Client: The target is a CRISPR-associated protein from Fusobacteriales: MKHKVIVFLSHDLDDIQKNELKVKYGVEEIIFLPEDLQKIWSNVFCDENYVKDLEKLKIFMNNNLKEKDCIIAQGNWGYVYTLVTEAKKNGFIPLYGFSYRDGEDKIVNGEKVRISKFKHVKFMEY
The starting minibinder is: SNIERRIELLSGADQALALKLYSEGIAEVKALHRLEEEGAPEEEEEKAYDRVDAAYEALFKAFPQLFLGDFFNQ

Here is the predicted structure of the unmutated complex.
Amino acid sequence: MKHKVIVFLSHDLDDIQKNELKVKYGVEEIIFLPEDLQKIWSNVFCDENYVKDLEKLKIFMNNNLKEKDCIIAQGNWGYVYTLVTEAKKNGFIPLYGFSYRDGEDKIVNGEKVRISKFKHVKFMEY
Amino acid sequence: SNIERRIELLSGADQALALKLYSEGIAEVKALHRLEEEGAPEEEEEKAYDRVDAAYEALFKAFPQLFLGDFFNQ
């Protein structure tokens, strides 16, 4: 059976992350948040809309996923906690990405400099 | 997340073991990425994912405190 993932992040997934989702979780479809929901995720405020906006995210998740589908959730602690709890209740697999810092040498303007990048290690389950 | 910084805060045998397990995990990740770059067969990639998982499970089991706080990074 082919599965889906909803991405609750402020950035895109890279090819290494997509390959892991496919190989380990059977994910063939990646759902990014529509613009209005992406704004909510990226700009969480502690105001009168907090609970209402979180409910919109929960409804979106529950309407688009089935058992053994995934979410990736990293961001505001309250939103992440609530979505992870709801995901587990509905049989979804809530994930977060774990990375390491990797240094490499590059030539910039004829000089050797050390540049570090964060590289994906694996998805961890909540 | 700065797992390397957290390892530096460990002492004695704990730090040495954490460094060993962390280095073994990084080596497995690099080996997996090399297989992906080479277009290796899916079976080889699946085994490489298993080795990465096992390495990080060993590190997590011994030192779960190294992983806390990574939930909220973007």

Consultant: Every structure and binding outcome here is a prediction, with nothing measured.

Client: What does Glu45Gln do in the binder's third helix?

Consultant: Predicted affinity is essentially unchanged. The model cannot place the binder reliably with or without this charge, so the starting design remains the template, the best so far.

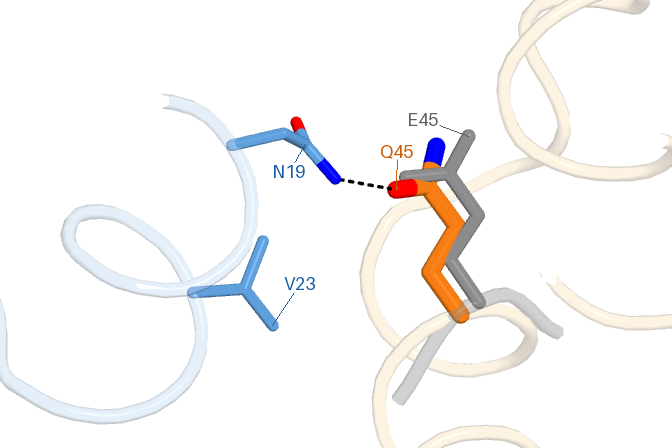
Glu45Gln near target Asn19 and Val23, with the old side chain gray, the new one orange and target residues blue. Here and below, any dashes link polar atoms that lie close in one sampled model; the text follows the consensus of the predictions, so the two can differ.

Client: And Glu45Gln together with Glu36Ile, in helix 2?

Consultant: The calculation strongly favors the pair, which becomes the template. The binder now has a defined position: Ile36 rests against target Ile16 and Asn19, and Gln45 hydrogen-bonds to Asn19. Since Gln45 alone made no difference, Ile36 seems decisive, perhaps with its help. A branched hydrocarbon plausibly suits Ile16 better than a carboxylate, which is costly to bury.

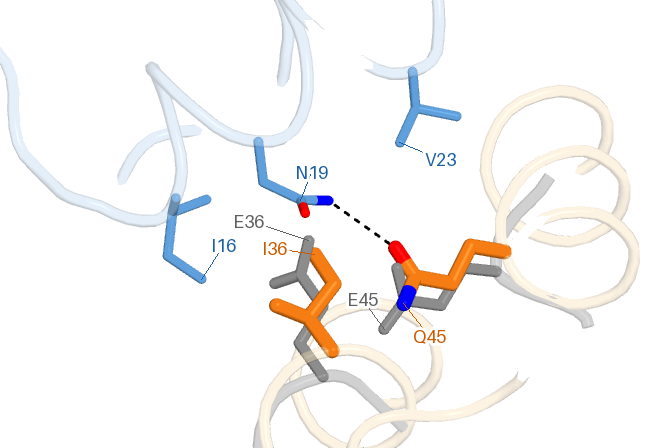
Glu36Ile and Glu45Gln beside target Ile16, Asn19 and Val23.

Client: What about Ile26Arg, also in helix 2?

Consultant: The model sees no real difference, so the template stays. Either side chain lies against target Tyr100, arginine presumably using its aliphatic stem. Binder Glu46 gains contact with target Val23, while helix 2 loses contacts with target Ile16, His120 and Val121.

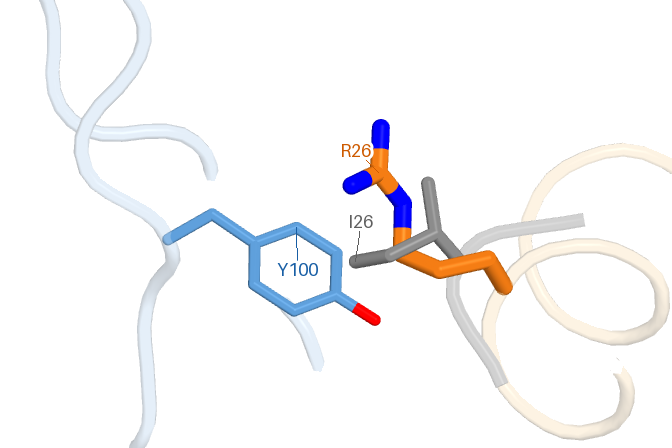
Ile26Arg against target Tyr100.

Client: Does Ser1Asn, at the binder's N-terminus, matter?

Consultant: Predicted affinity holds level, and it is not kept. Serine grazes target Arg101, and asparagine only brushes target Ser99 and Phe118.

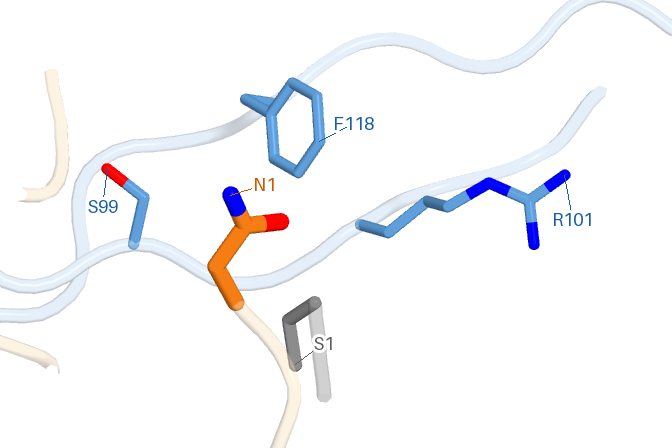
Ser1Asn near target Ser99, Arg101 and Phe118.

Client: How do Tyr56Phe and Phe60Lys fare in helix 3?

Consultant: Together they make binding more likely, by the model, and both are kept. Phe56 retains tyrosine's contacts with target Phe98 and Val121 and adds Lys122. Lys60 just reaches target Met124, where phenylalanine had no stable partner. In the binder's C-terminal tail, Phe71 gains target Trp77 and Asp70 leaves Phe98. Dropping a hydroxyl may suit the greasy patch around position 56, but neither substitution is isolated.

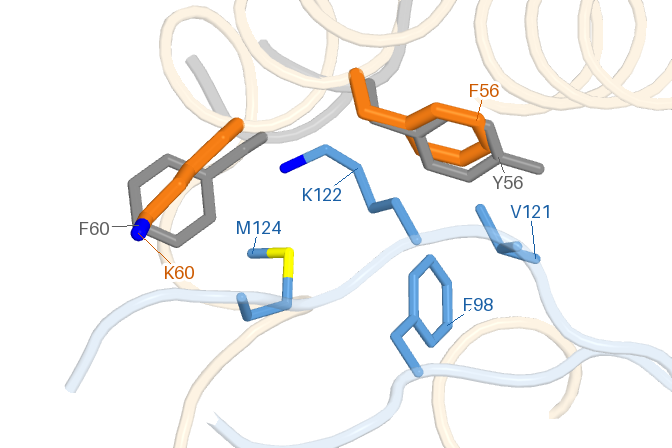
Tyr56Phe and Phe60Lys with target Phe98, Val121, Lys122 and Met124.

Client: What of Gln45Arg with Lys60Gln in that helix?

Consultant: Predicted affinity falls sharply, so both are dropped. Arg45 still hydrogen-bonds to target Asn19, and Gln60 skims target Met124 as lysine did. Binder Phe71 loses target Trp77, but the contacts hardly explain so large a fall.

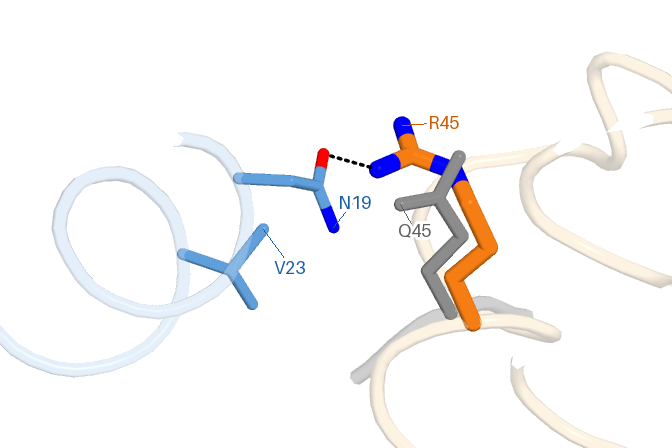
Gln45Arg near target Asn19 and Val23.

Client: This step combines Ser1Asn, Ala54Lys in helix 3 and Gly69Pro in the tail. What happens?

Consultant: The calculation favors the combination, making it the template. The binder shifts, and Asn1 now hydrogen-bonds to the backbone of target Gly97 and Ser99 and contacts Phe98. Pro69 meets target Tyr96 and Tyr126, where glycine had no lasting contact. Position 54 stays out of the interface.

Binder Lys60 settles onto target Met124, Phe67 forms a backbone hydrogen bond with Tyr96, and Phe71 reaches Val80, though Phe56 loses Phe98 and Phe72 loses Trp77. Proline may stiffen the tail and offer its ring to the tyrosines, but the credit cannot be divided.

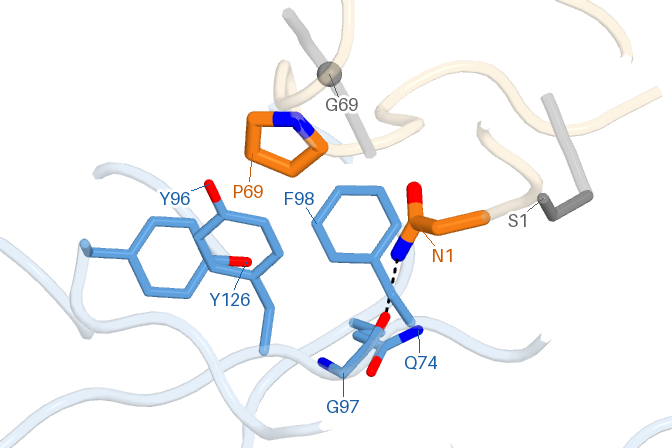
Ser1Asn and Gly69Pro near target Gln74, Tyr96, Gly97, Phe98 and Tyr126, with the old binder laid onto the new pose.

Client: What about Phe67Tyr in the tail?

Consultant: It is less likely to bind, by the model, and is set aside. Tyrosine keeps target Met124 but loses Phe98 and the backbone hydrogen bond to Tyr96. Binder Lys60 also leaves Met124, Asn1 rearranges its hydrogen bonds, and Phe56 regains Phe98. The added hydroxyl probably fits poorly in this nonpolar spot.

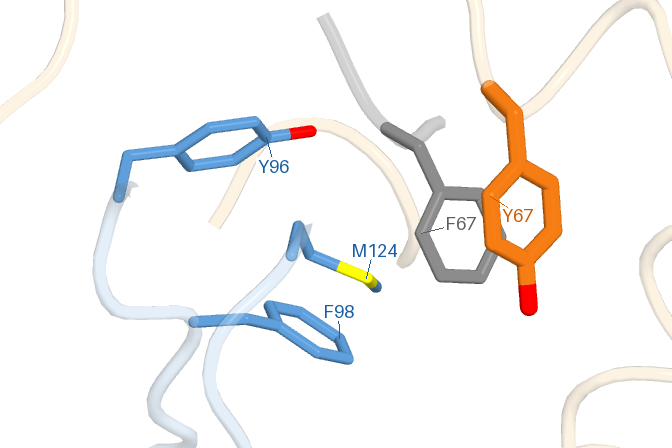
Phe67Tyr beside target Tyr96, Phe98 and Met124.

Client: And Arg6Glu in helix 1, with Asp53Thr and Phe71Leu?

Consultant: These are heavily disfavored by the calculation, so the template stands. The binder can no longer be placed reliably. In the template, Arg6 only grazes target Phe98, Asp53 in helix 3 forms salt bridges with target Lys24 and Lys122, and Phe71 lies against target Trp77, Val80 and Tyr126. Losing the charge pairing or the aromatic ring could each be costly, and this step cannot separate them.

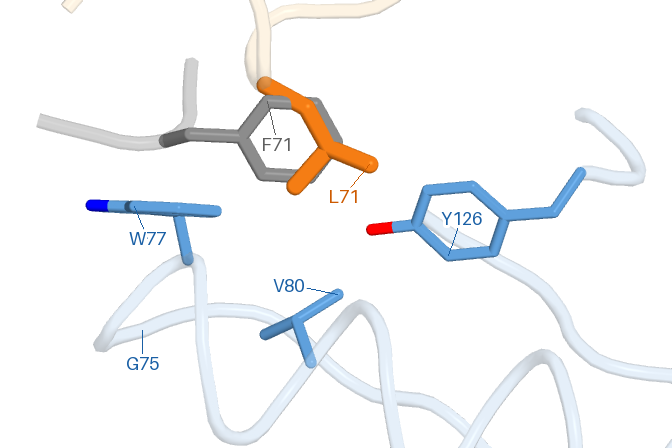
Phe71Leu near target Gly75, Trp77, Val80 and Tyr126.

Client: What does Leu68Asp do in the tail?

Consultant: Predicted affinity rises, and Asp68 joins the template. Leucine only brushed target Phe98, and aspartate has no consistent partner, so the benefit looks indirect: a water-friendly residue here may let the tail settle differently. Binder Phe56 regains target Phe98, Pro69 trades Tyr96 for Trp77, and Phe72 gains a backbone hydrogen bond to Gln74. Asn1 loses Gly97 and Phe98, suggesting those contacts are dispensable.

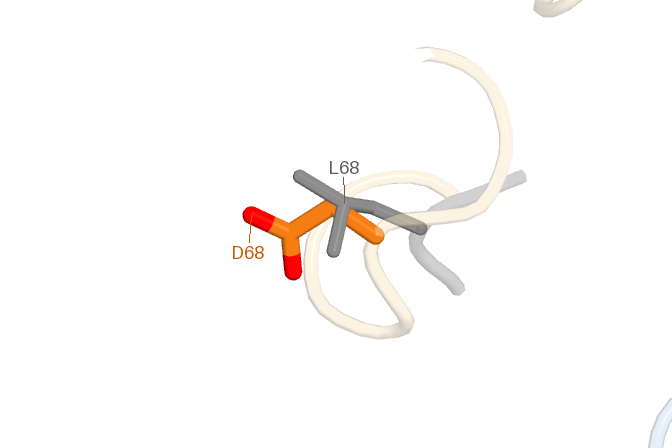
Leu68Asp, with no target residue close enough to be drawn.

Client: How about Ile26Leu and Val29Gln in helix 2?

Consultant: By the model, binding becomes much less likely, and neither is kept. Leu26 still meets target Tyr100. Gln29 keeps valine's contact with target Val121 and adds a hydrogen bond to the His120 backbone, but binder His33 loses its own bond there. Binder Lys30 also leaves Tyr100, and Ile36 leaves Asn19, despite gains at Glu46 and Pro69. Since position 26 tolerated arginine, I suspect the longer, polar glutamine displaces His33, though it is not tested alone.

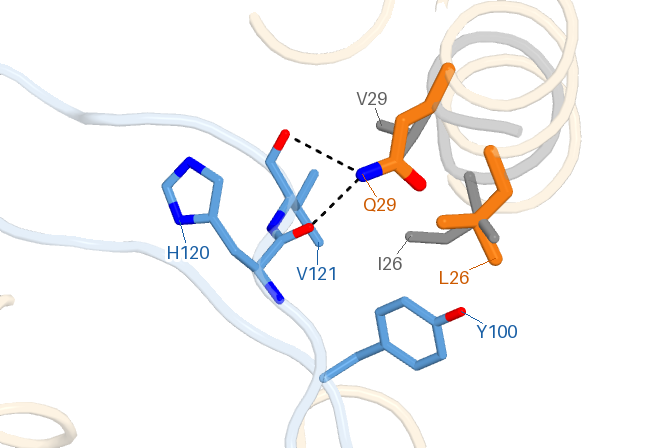
Val29Gln and Ile26Leu with target Tyr100, His120 and Val121.

Client: What happens with Asp53Trp?

Consultant: Predicted affinity drops steeply, so aspartate stays. Tryptophan lies against target Lys24, Tyr25 and Lys122 but cannot form aspartate's salt bridges with the lysines. Binder Asp50 picks up Lys24, yet Ile36 loses target Ile16 and Asn19, and Phe67 loses Phe98. Together with the threonine variant, this suggests the site needs a negative charge.

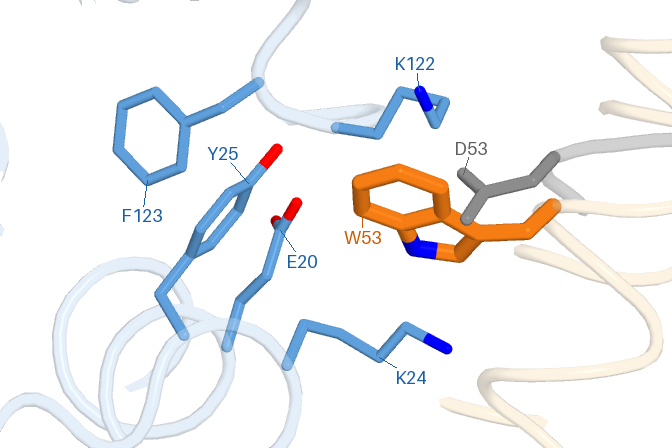
Asp53Trp among target Glu20, Lys24, Tyr25, Lys122 and Phe123.

Client: And Phe67Tyr paired with Gln74Asn, at the binder's C-terminus?

Consultant: The calculation strongly disfavors them, leaving the template unchanged. Tyr67 again keeps only target Met124. Binder Gln74 made backbone-to-backbone hydrogen bonds with target Gly75 and Trp77, while Asn74 holds nothing steadily. Pro69 also loses target Trp77 and Tyr126, despite new contacts from Asn1 and Phe72. The fall exceeds that for Tyr67 alone, hinting that the shorter side chain unsettles the terminus, although the templates differ.

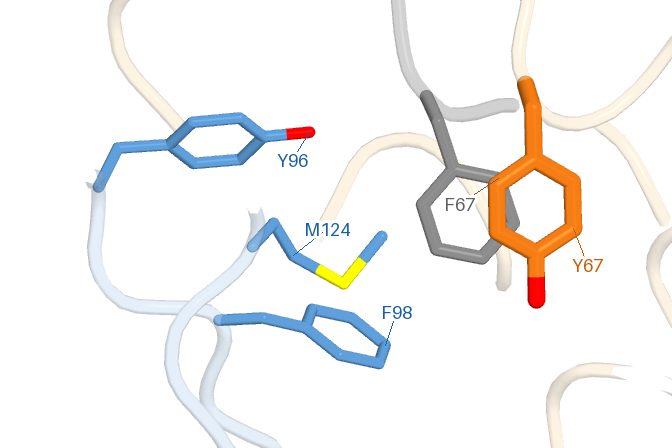
Phe67Tyr near target Tyr96, Phe98 and Met124.

Client: What about Phe56Arg with Asn73Ile in the tail?

Consultant: This variant is far less likely to bind, by the model, and is discarded. No dependable binding position remains. Phe56 sat against target Phe98, Val121 and Lys122, where arginine would bring positive charge to a greasy patch beside a lysine. Asn73 lay against target Trp77 and Val80 and hydrogen-bonded to Tyr126 and the Gly75 backbone, bonds an isoleucine side chain cannot make. Either could be responsible.

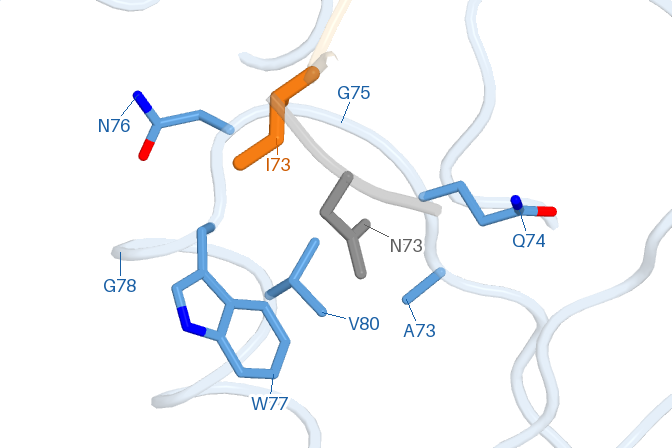
Asn73Ile near target Gly75, Asn76, Trp77 and Val80, with the variant laid onto the earlier design's pose.

Client: How do Ile3Glu in helix 1, Lys30Glu and Lys60Gln fare?

Consultant: Predicted affinity falls, and none is carried forward. Glu3 still touches target Phe98, as isoleucine did. Lys30, in helix 2, lay along target Tyr100 and formed a salt bridge with Asp102, whereas Glu30 loses the bridge and only skims the ring. Gln60 has a looser hold on target Met124, and binder His33 loses its His120 bond. Repulsion from Asp102 is a plausible cause, though Gln60 has now appeared in two disfavored variants.

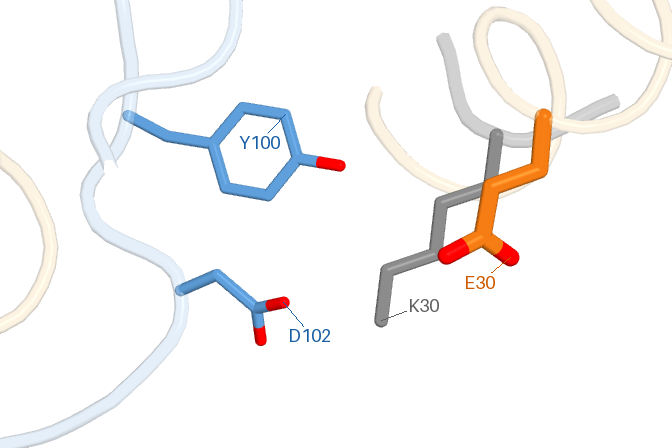
Lys30Glu beside target Tyr100 and Asp102.

Client: What does Phe72Trp do in the tail?

Consultant: It is disfavored by the calculation, so phenylalanine stays. Phe72 nestles against target Tyr96 and Phe98 and makes a backbone hydrogen bond with target Gln74. Tryptophan sustains none of this. Binder Phe67, Pro69 and Asn73 also lose contacts, while Asn1 gains target Ser99. The larger ring probably does not fit and unseats its neighbors.

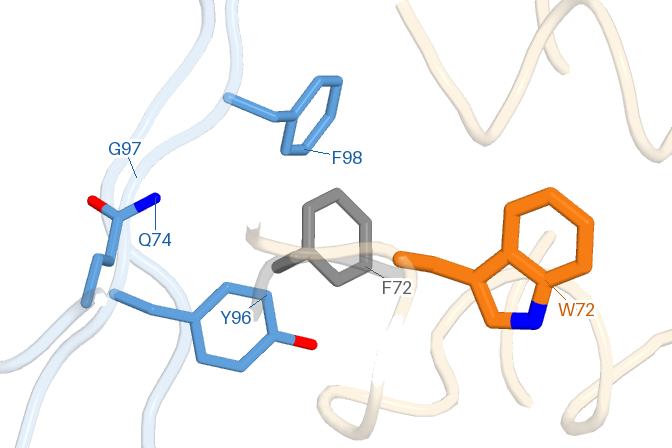
Phe72Trp near target Gln74, Tyr96, Gly97 and Phe98.

Client: And His33Phe in helix 2 with Pro69Glu?

Consultant: Binding is much less likely, by the model, and the template is retained. Phe33 keeps target Ile16 but lacks histidine's ring nitrogen for bonding to the His120 backbone. Glu69 loses target Trp77 and only brushes Tyr126, while binder Phe67 and Phe72 lose their backbone hydrogen bonds. A more flexible tail could explain that, but both substitutions may contribute.

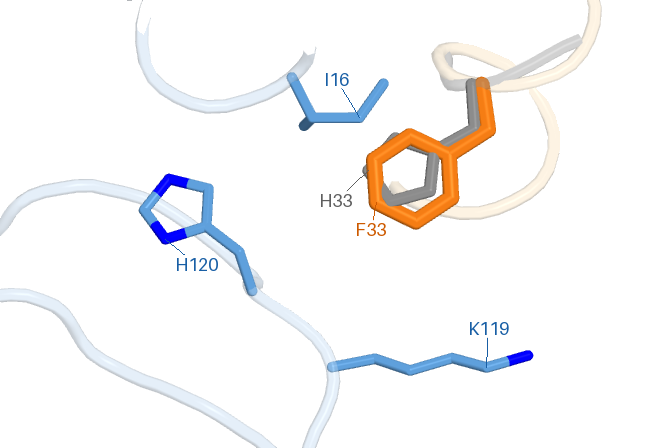
His33Phe near target Ile16, Lys119 and His120.

Client: Which design comes out best overall?

Consultant: The template reached with Leu68Asp, which also carries Ser1Asn, Glu36Ile, Glu45Gln, Ala54Lys, Tyr56Phe, Phe60Lys and Gly69Pro. Its predicted affinity is far above the start's, and its interface is confidently modelled.

Its sequence is: NNIERRIELLSGADQALALKLYSEGIAEVKALHRLIEEGAPEEEQEKAYDRVDKAFEALKKAFPQLFDPDFFNQ

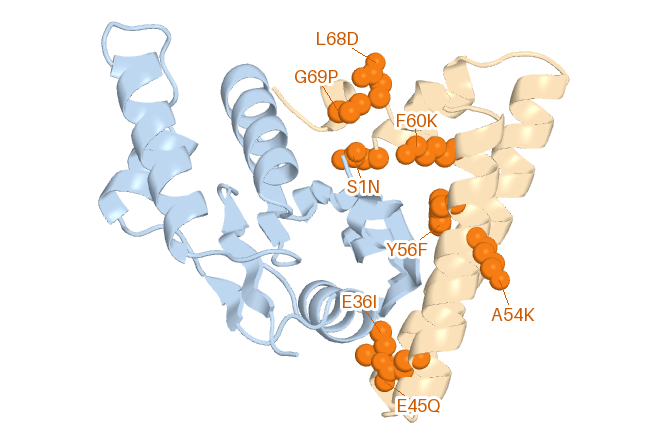
The final complex, target pale blue and binder pale orange, with side chains that differ from the start as orange spheres.

Client: So what does this target want from a binder?

Consultant: In helix 2, the predictions favor hydrophobic Ile36 against target Ile16, compact Val29 against Val121, hydrogen-bonding His33 at the His120 backbone, and positive Lys30 by Tyr100 and Asp102. In helix 3, they favor Gln45 at target Asn19, acidic Asp53 between Lys24 and Lys122, nonpolar Phe56 on Phe98 and Val121, and Lys60 along Met124. Binder Tyr49, never varied, also hydrogen-bonds to target Asn19 and Glu20.

In the tail, they favor phenylalanines at 67 and 72 around target Phe98, rigid Pro69 against Trp77 and Tyr126, aspartate at 68, and Asn73 and Gln74 hydrogen-bonding around target Gly75.

They argue against enlarging the rings at 67 or 72 and against replacing the acid at 53. More tentatively, because these substitutions came in groups, avoid charge at 56 or 69, an acid at 30 or 36, glutamine at 29 or 60, and removing the hydrogen-bonding groups at 33 or 73.